Student: The target is a DUF952 domain-containing protein from Bacillota: MILHCIKKIDWEDRKNKTSWGEEELAKDGFIHCSTIELFWRVTKFFEEVEDELVILCIDEDQLDSEVVYEDTENTGKLFPHVYGLINNDAVVDVLPYLRDEEGQYIKNKEFIEFEDE

The starting nanobody, numbered sequentially along its chain, is: QVQLVESGGALVQPGGSLRLSCAASGFTFDVLATSWYRQAPGKEREWVAAIIWETDATSYEDSVKGRFTISRDDARNTVYLQMNSLKPEDTAVYYCARVDLVGKRLRYYWGQGTQVTVSS

Predicted starting complex, target first:
Amino acid sequence: MILHCIKKIDWEDRKNKTSWGEEELAKDGFIHCSTIELFWRVTKFFEEVEDELVILCIDEDQLDSEVVYEDTENTGKLFPHVYGLINNDAVVDVLPYLRDEEGQYIKNKEFIEFEDE
Amino acid sequence: QVQLVESGGALVQPGGSLRLSCAASGFTFDVLATSWYRQAPGKEREWVAAIIWETDATSYEDSVKGRFTISRDDARNTVYLQMNSLKPEDTAVYYCARVDLVGKRLRYYWGQGTQVTVSS
């Protein structure tokens, strides 16, 4: 299970396509994903995003594209990167990105049994 | 084989404008996107702008938003970068890049670059 977080409006635009990720590939050369255990580390990138966000839960075994676990940002942790488009039949769940009243990330109940790394 | 050729780089004064061109030739595959990158001396190459083939949706790096515009002319197989309100920090070699999907594999193509210099 790997996670990808985007704006809900962008997901509404993408959810009926066969695949997506052209912009991410053009910009970064791969699509940034996370594991459940590492996701808390990337929530800082969403702190100033006022838009409603969703977390895409992706079964990496159903992806057509290669997933590479690597540390391209010198974080000391290996993050999954998708080197190709994400086929939507690999998206097995769509969860809300939860925030408290101060805008701070709240871990989804589906993830509670996974310890943060 | 796809070839990308940039043109339009020049020396301009601060506040000036330039239009860069990226002309593509060769076999056409399923194009996903075309991007502009730039590399200043002693710095890493950075992404500047992209245009998505299927939707014509555009995106920009924050420091160029409102000043740069990426566009496409399908009849000429050319992508443009209109650069307005140029600043000395925009000085760089500008590269176009294209990502195609061939089967399930990505193929990236790069141009040779064109020099943009913003100086008094």
């Amino acid at each position: 299970m790997i996670l990808h977080c985007i704006k809900k409006i962008d997901w509404e635009d993408r959810k009926n396509k066969t695949s997506w990720g052209e912009e991410e590939l053009a910009k970064d050369g791969f699509i940034h994903c996370s594991t459940i255990e590492l996701f808390w580390r990337v929530t800082k990138f969403f702190e100033e995003v006022e838009d409603e966000l969703v977390i895409l839960c992706i079964d990496e075994d159903q992806l057509d594209s290669e997933v590479v676990y690597e540390d391209t940002e010198n974080t000391g942790k290996l993050f999954p990167h998708v080197y190709g488009l994400i086929n939507n039949d690999a998206v097995v769940d769509v969860l809300p990105y939860l925030r408290d009243e101060e805008g701070q990330y709240i871990k989804n109940k589906e993830f509670i049994e996974f310890e943060d790394e | 084989q796809v070839q990308l050729v940039e043109s339009g780089g020049a020396l301009v004064q601060p506040g000036g404008s330039l239009r860069l061109s990226c002309a593509a030739s060769g076999f056409t595959f399923d194009v996903l996107a075309t991007s502009w990158y730039r590399q200043a001396p002693g710095k890493e190459r950075e992404w500047v702008a992209a245009i998505i083939w299927e939707t014509d949706a555009t995106s920009y790096e924050d420091s160029v938003k409102g000043r740069f515009t990426i566009s496409r002319d399908d009849a000429r197989n050319t992508v443009y970068l209109q650069m307005n309100s140029l600043k000395p920090e925009d000085t760089a070699v500008y590269y176009c890049a294209r990502v195609d999907l061939v089967g399930k594999r990505l193929r990236y193509y790069w141009g040779q670059g064109t020099q943009v210099t913003v100086s008094s």

Tutor: All structures and binding effects here are computed predictions, not measurements.

Student: What do the binder mutations Ala33 to Ser and Leu106 to Asp do to the strength of the complex?

Tutor: They are predicted to weaken it greatly, leaving no reliable pose. Leu106 rests on target Leu25, Tyr83 and Gly84, a largely nonpolar patch where burying a charge is probably costly, though Ser33 may contribute.

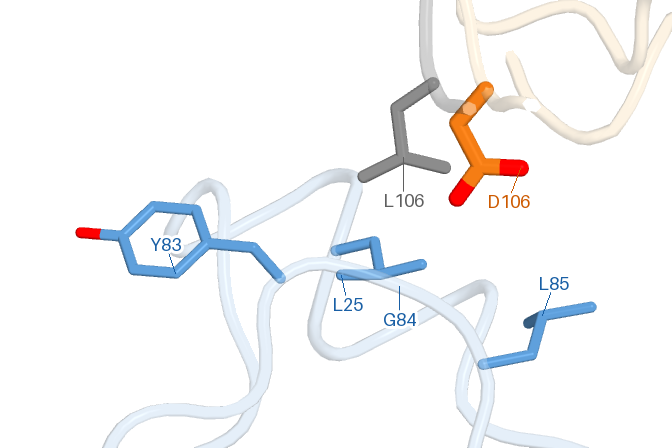
Leu106 to Asp overlaid near target Leu25 and Tyr83, with the old side chain gray, the new orange and the target blue. Each close-up shows one of several predicted models, with close polar atoms joined by dashes; the text counts only contacts that most of the models share.

Student: Is Leu32 to Val with Lys104 to Asn an improvement or a regression?

Tutor: A predicted regression. The shorter valine keeps target Glu22 but loses Leu85, while neutral asparagine gives up a salt bridge to target Asp64. Binder Ala33 settles onto target Ala26, apparently without compensating.

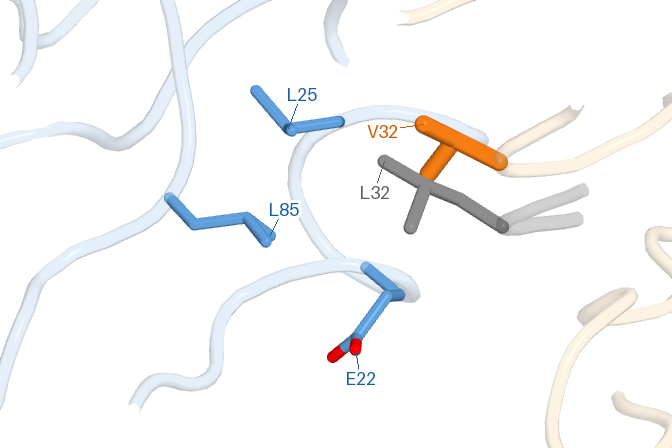
Leu32 to Val beside target Glu22, Leu25 and Leu85.

Student: After Leu32 to Pro and Ile52 to His, how well does it bind?

Tutor: Much less well, by prediction, with no dependable pose. Leu32 lies against target Glu22 and Leu85, and Ile52 against target Glu22 and Glu23. Proline may distort its loop, and histidine may fit the helix poorly.

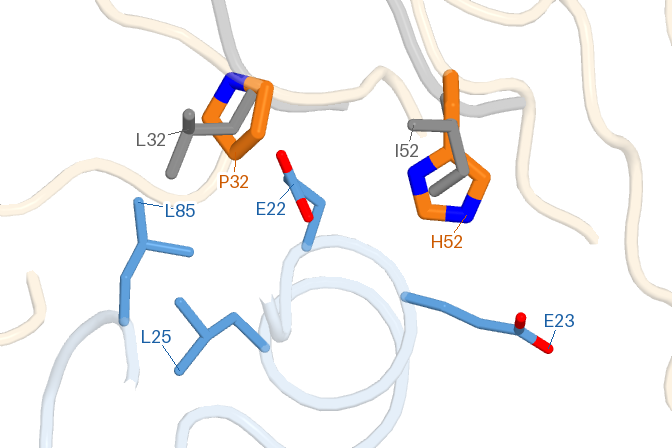
Leu32 to Pro and Ile52 to His overlaid near target Glu22, Glu23 and Leu85.

Student: What do Leu32 to His, Ala50 to Met and Leu101 to Met do to the complex?

Tutor: They sharply weaken predicted binding, and the placement becomes uncertain. Histidine puts a polar ring where leucine meets target Leu85. Ala50 and Leu101 only graze target Ala26 and Leu85, respectively, so the methionines' share is unclear.

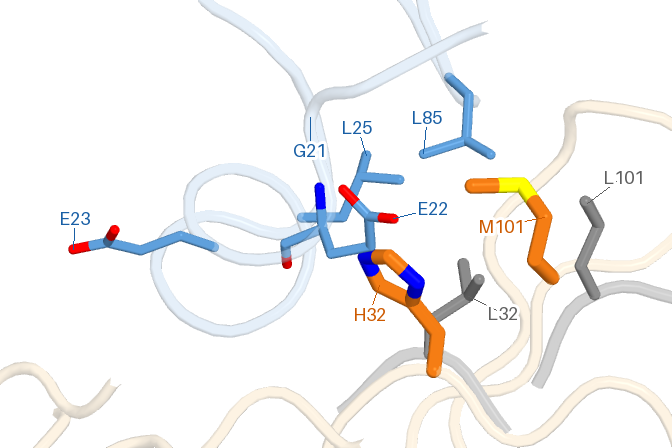
Leu32 to His and Leu101 to Met overlaid near target Glu22 and Leu85.

Student: Does Leu32 to Phe with Leu101 to Tyr improve on the current lead?

Tutor: No, it is a large predicted regression, without a trustworthy pose. Both leucines sit near target Leu85, where two aromatic rings could crowd each other.

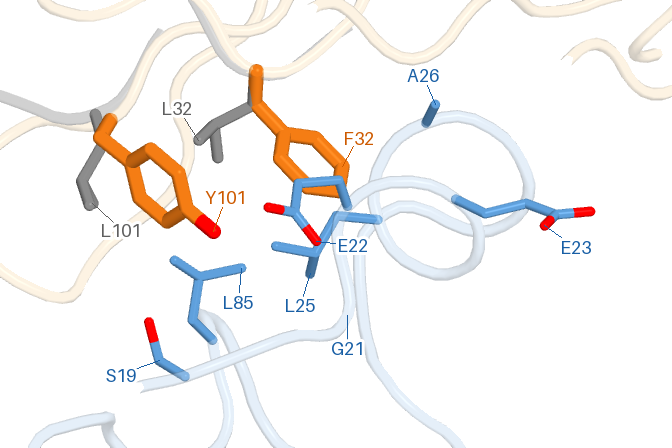
Leu32 to Phe and Leu101 to Tyr overlaid near target Glu22, Leu25 and Leu85.

Student: How does it bind after Leu32 to Asn, Ser59 to Tyr and Lys104 to Asn?

Tutor: Far less well in the model, which cannot place it reliably. Losing both leucine's packing on target Leu85 and lysine's pairing with target Asp64 could explain that. Ser59 only brushes target Glu23.

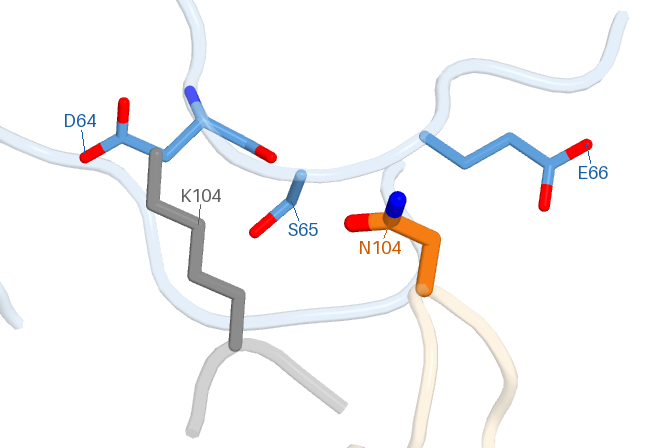
Lys104 to Asn overlaid near target Asp64, Ser65 and Glu66.

Student: How do Ile52 to Asn and Ser59 to Arg affect binding strength?

Tutor: It is predicted to fall steeply, and no clear pose emerges. Arginine might seem suited to nearby target Glu23, but any attraction may be outweighed by losing isoleucine's packing on target Glu22 and Glu23.

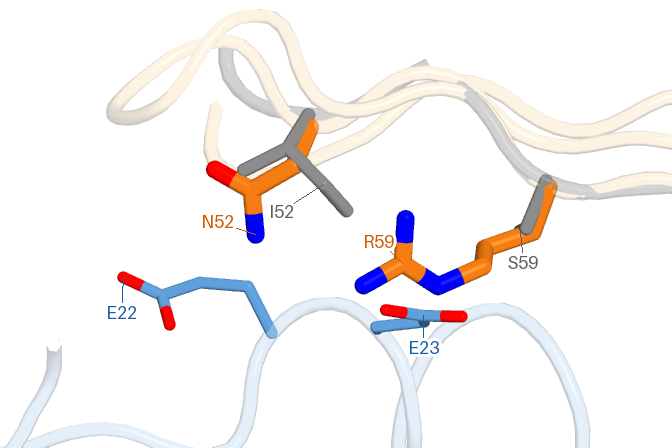
Ile52 to Asn and Ser59 to Arg overlaid near target Glu22 and Glu23.

Student: Is Ala33 to Leu with Ser59 to Asn a step forward or back?

Tutor: A long step back in predicted binding, with the pose unresolved. Ala33 lightly touches target Glu22 and Ala26, so leucine may lack room, although this round cannot separate the mutations.

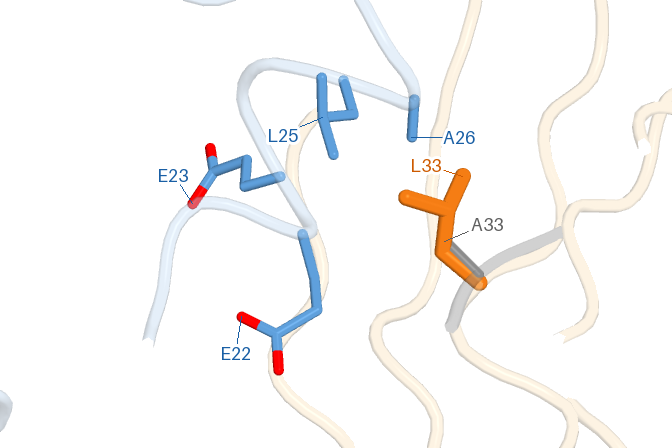
Ala33 to Leu overlaid near target Glu22 and Ala26.

Student: After Ala33 to Asp, Ala50 to Asp and Glu54 to Asp, how well does it bind?

Tutor: About as well as before, by prediction, but in a different pose. These positions leave the target helix around Glu22 and Ala26. Asp33 meets target Trp40, while Asp50 and Asp54 form salt bridges with target Lys44 and Lys77, so the added negative charge seems to favor a basic patch. The starting design remains the current lead.

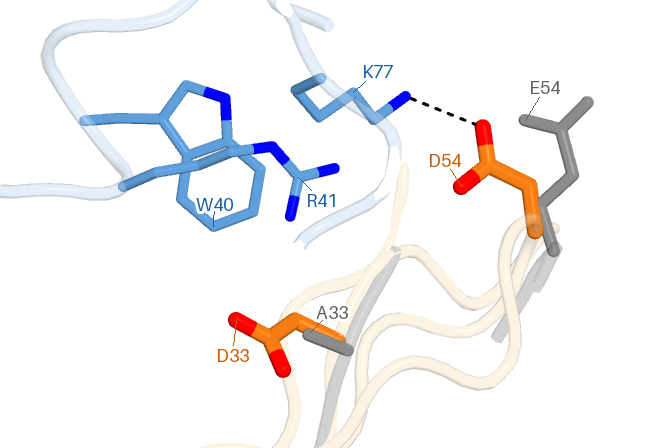
Ala33 to Asp and Glu54 to Asp, with both binders superimposed, near target Trp40, Arg41 and Lys77.

Student: What do Ile52 to Tyr and Leu106 to Phe do to the complex?

Tutor: They weaken it severely in the model, leaving no convincing pose. Ile52 already fits against target Glu22 and Glu23, and Leu106 against target Leu25 and Tyr83, so rings may be too bulky.

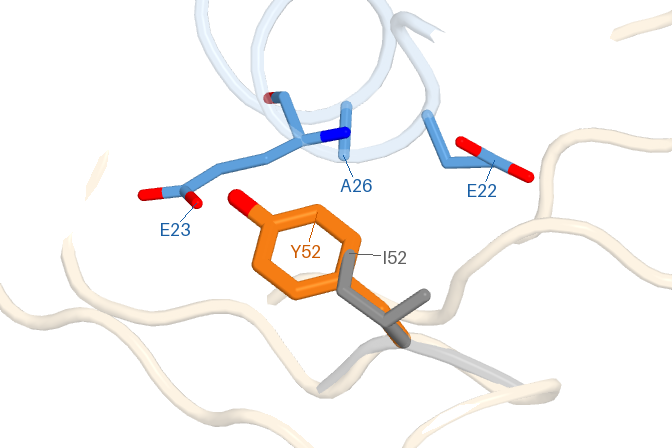
Ile52 to Tyr overlaid near target Glu22, Glu23 and Ala26.

Student: Are Lys104 to Asn, Leu106 to Ala and Tyr108 to Arg an improvement or a regression?

Tutor: A predicted improvement, and this becomes the current lead. Asn104 loses the salt bridge but still touches target Asp64 and adds a backbone hydrogen bond to target Ser65. Ala106 keeps target Leu25 and bonds backbone to backbone with target Tyr83. Arg108 trades tyrosine's hydrogen bonds to the target backbone at Leu25 and Gly29 for one at Asp28, while resting on Gly29.

Elsewhere, binder Arg105 pairs with target Glu66, and binder Ala33 and Val99 contact target Ala26 and Leu25, respectively. The small alanine may let this loop, CDR3, lie closer, but the credit belongs to the set.

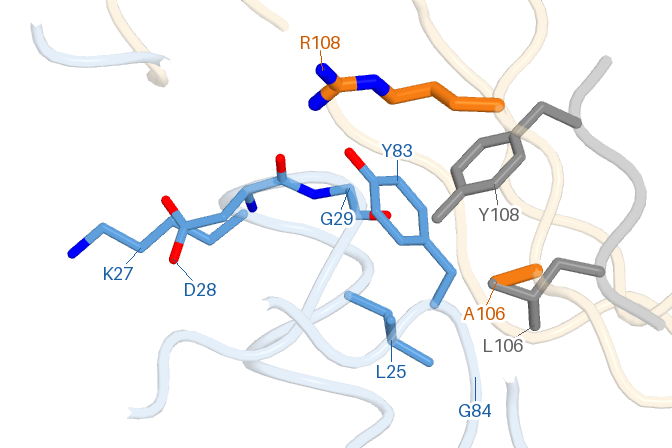
Leu106 to Ala and Tyr108 to Arg beside target Leu25, Asp28, Gly29 and Tyr83.

Student: How well does it bind after Asn104 to Leu, Arg105 to Ala and Arg108 to Gly?

Tutor: Less well, the prediction says. Ala105 loses the salt bridge to target Glu66, and Gly108 lets go of target Asp28 and Gly29. Leu104 gains packing and a backbone hydrogen bond with target Leu85, but the arginine losses seem to dominate.

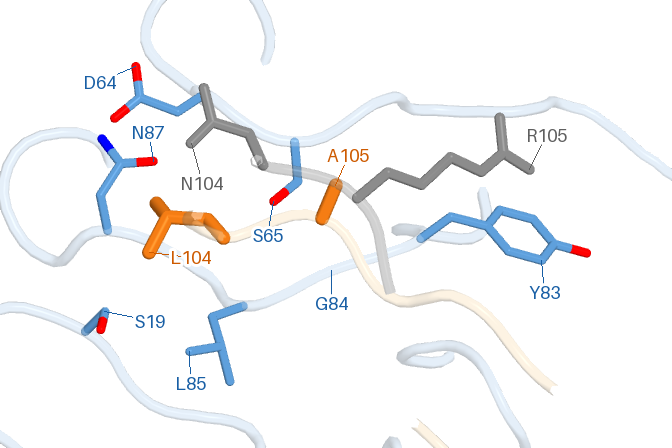
Asn104 to Leu and Arg105 to Ala, with both binders superimposed, near target Asp64, Tyr83 and Leu85.

Student: What do Ser35 to Val and Val99 to Tyr do to binding strength?

Tutor: They cut it heavily in the prediction, with no settled pose. Valine lacks serine's hydroxyl for bonding to the backbone of target Ala26, and tyrosine may overfill Val99's space against target Leu25.

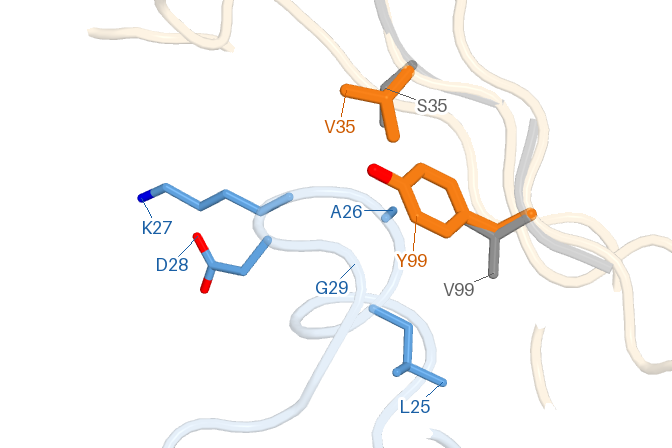
Ser35 to Val and Val99 to Tyr overlaid near target Leu25 and Ala26.

Student: Is Leu32 to Val with Glu54 to Ser a gain or a loss?

Tutor: A predicted gain, and both carry forward. Serine removes a negative charge beside target Glu22, plausibly easing repulsion. Val32 packs against that glutamate, which Leu32 by now only skims, and binder Leu101 engages target Leu85. Val32 also appears in the losing second round, so the accompanying mutations matter.

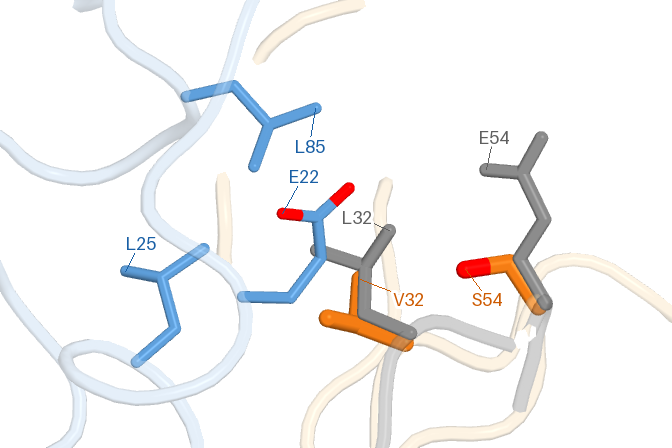
Leu32 to Val and Glu54 to Ser beside target Glu22, Leu25 and Leu85.

Student: After Ala33 to Val, Ile52 to Tyr and Ala106 to Trp, how does it bind?

Tutor: It is expected to bind far less well, and its placement is unreliable. Ala33 sits against target Ala26, Ile52 against target Glu22 and Glu23, and Ala106 against target Leu25. Enlarging all three probably pushes the surfaces apart.

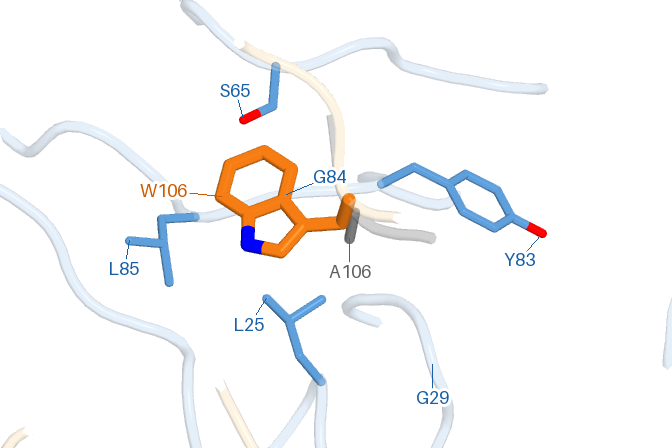
Ala106 to Trp overlaid near target Leu25, Tyr83 and Gly84.

Student: What happens to the complex with Val99 to His, Ala106 to Thr and Arg108 to Tyr?

Tutor: Modelled binding weakens greatly, with no credible pose. Two nonpolar contacts with target Leu25 give way to larger, more polar residues, and the arginine bonding to target Asp28 is gone. Any of these could matter.

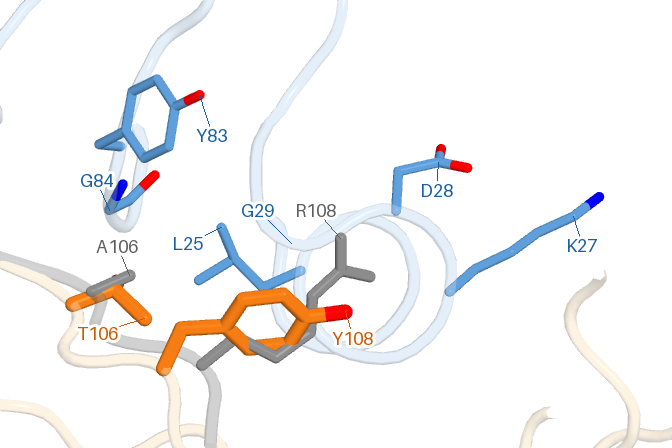
Ala106 to Thr and Arg108 to Tyr near target Leu25, Asp28 and Tyr83.

Student: Do Ser59 to Arg, Arg105 to Tyr and Ala106 to Met improve or worsen binding?

Tutor: They are predicted to worsen it greatly, leaving the pose in doubt. Tyrosine cannot keep the salt bridge to target Glu66, and methionine may disturb the backbone bond to target Tyr83. Ser59 has no lasting contact to lose.

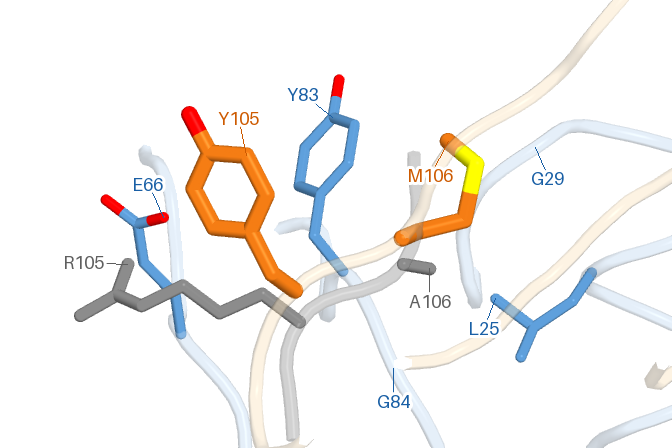
Arg105 to Tyr and Ala106 to Met near target Leu25, Glu66 and Tyr83.

Student: How well does it bind after Asp30 to Glu and Arg107 to Tyr?

Tutor: Better than before, by prediction, making this the current lead. Neither position touches the target consistently before or after, so the contacts do not explain the gain.

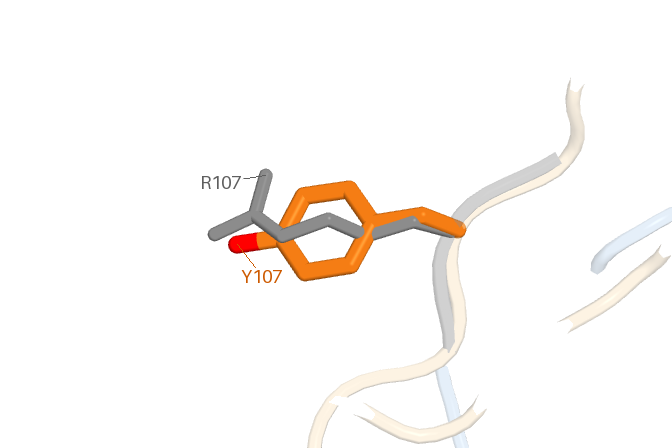
Arg107 to Tyr, with no target residue close enough to draw.

Student: What do Leu101 to Phe and Arg105 to Lys do to the strength of the complex?

Tutor: They are predicted to weaken it. Phe101 reaches target Leu25 as well as Leu85, and Lys105 retains target Glu66 and Tyr83. However, binder Asn104 loses target Asp64 and Ser65, suggesting that the loop shifts unfavorably.

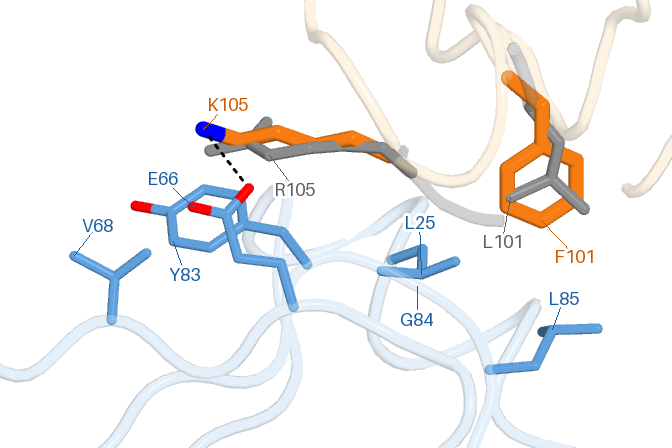
Leu101 to Phe and Arg105 to Lys beside target Leu25, Glu66, Tyr83 and Leu85.

Student: Which design is best overall?

Tutor: The one carrying Asp30 to Glu, Leu32 to Val, Glu54 to Ser, Lys104 to Asn, Leu106 to Ala, Arg107 to Tyr and Tyr108 to Arg. It is predicted to bind far better than the start, with a confidently modelled interface: QVQLVESGGALVQPGGSLRLSCAASGFTFEVVATSWYRQAPGKEREWVAAIIWSTDATSYEDSVKGRFTISRDDARNTVYLQMNSLKPEDTAVYYCARVDLVGNRAYRYWGQGTQVTVSS

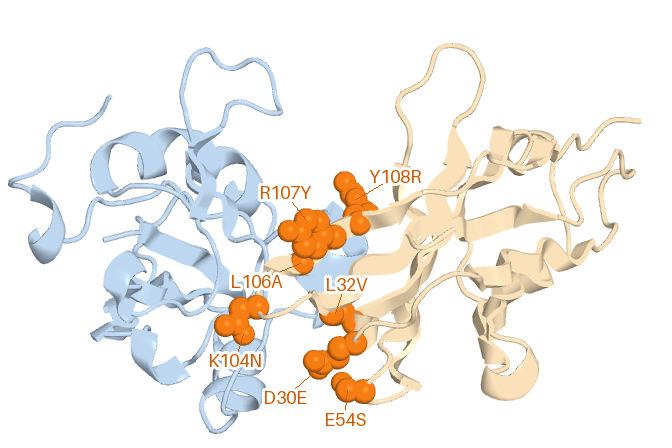
The whole final complex, with the target pale blue, the binder pale orange and mutated side chains as orange spheres.

Student: What does this target want from a binder?

Tutor: Along the target helix from Glu22 to Asp28, the predictions favor compact nonpolar side chains: binder Val32, Ala33, Ile52, Val99 and Ala106. Binder Ser35, Tyr37 and Arg108 supply hydrogen bonds to that helix's backbone, and Trp47 rests on target Lys27.

Beside the helix, they favor nonpolar Leu101 on target Leu85, Asn104 at target Asp64 and Ser65, positive Arg105 at target Glu66, and Ala106's backbone against target Tyr83.

They disfavor bulk at binder positions 33, 99 and 106, replacing Ile52, removing the contacting arginines, and probably negative charge beside target Glu22. Since every round combines mutations, each preference remains an inference.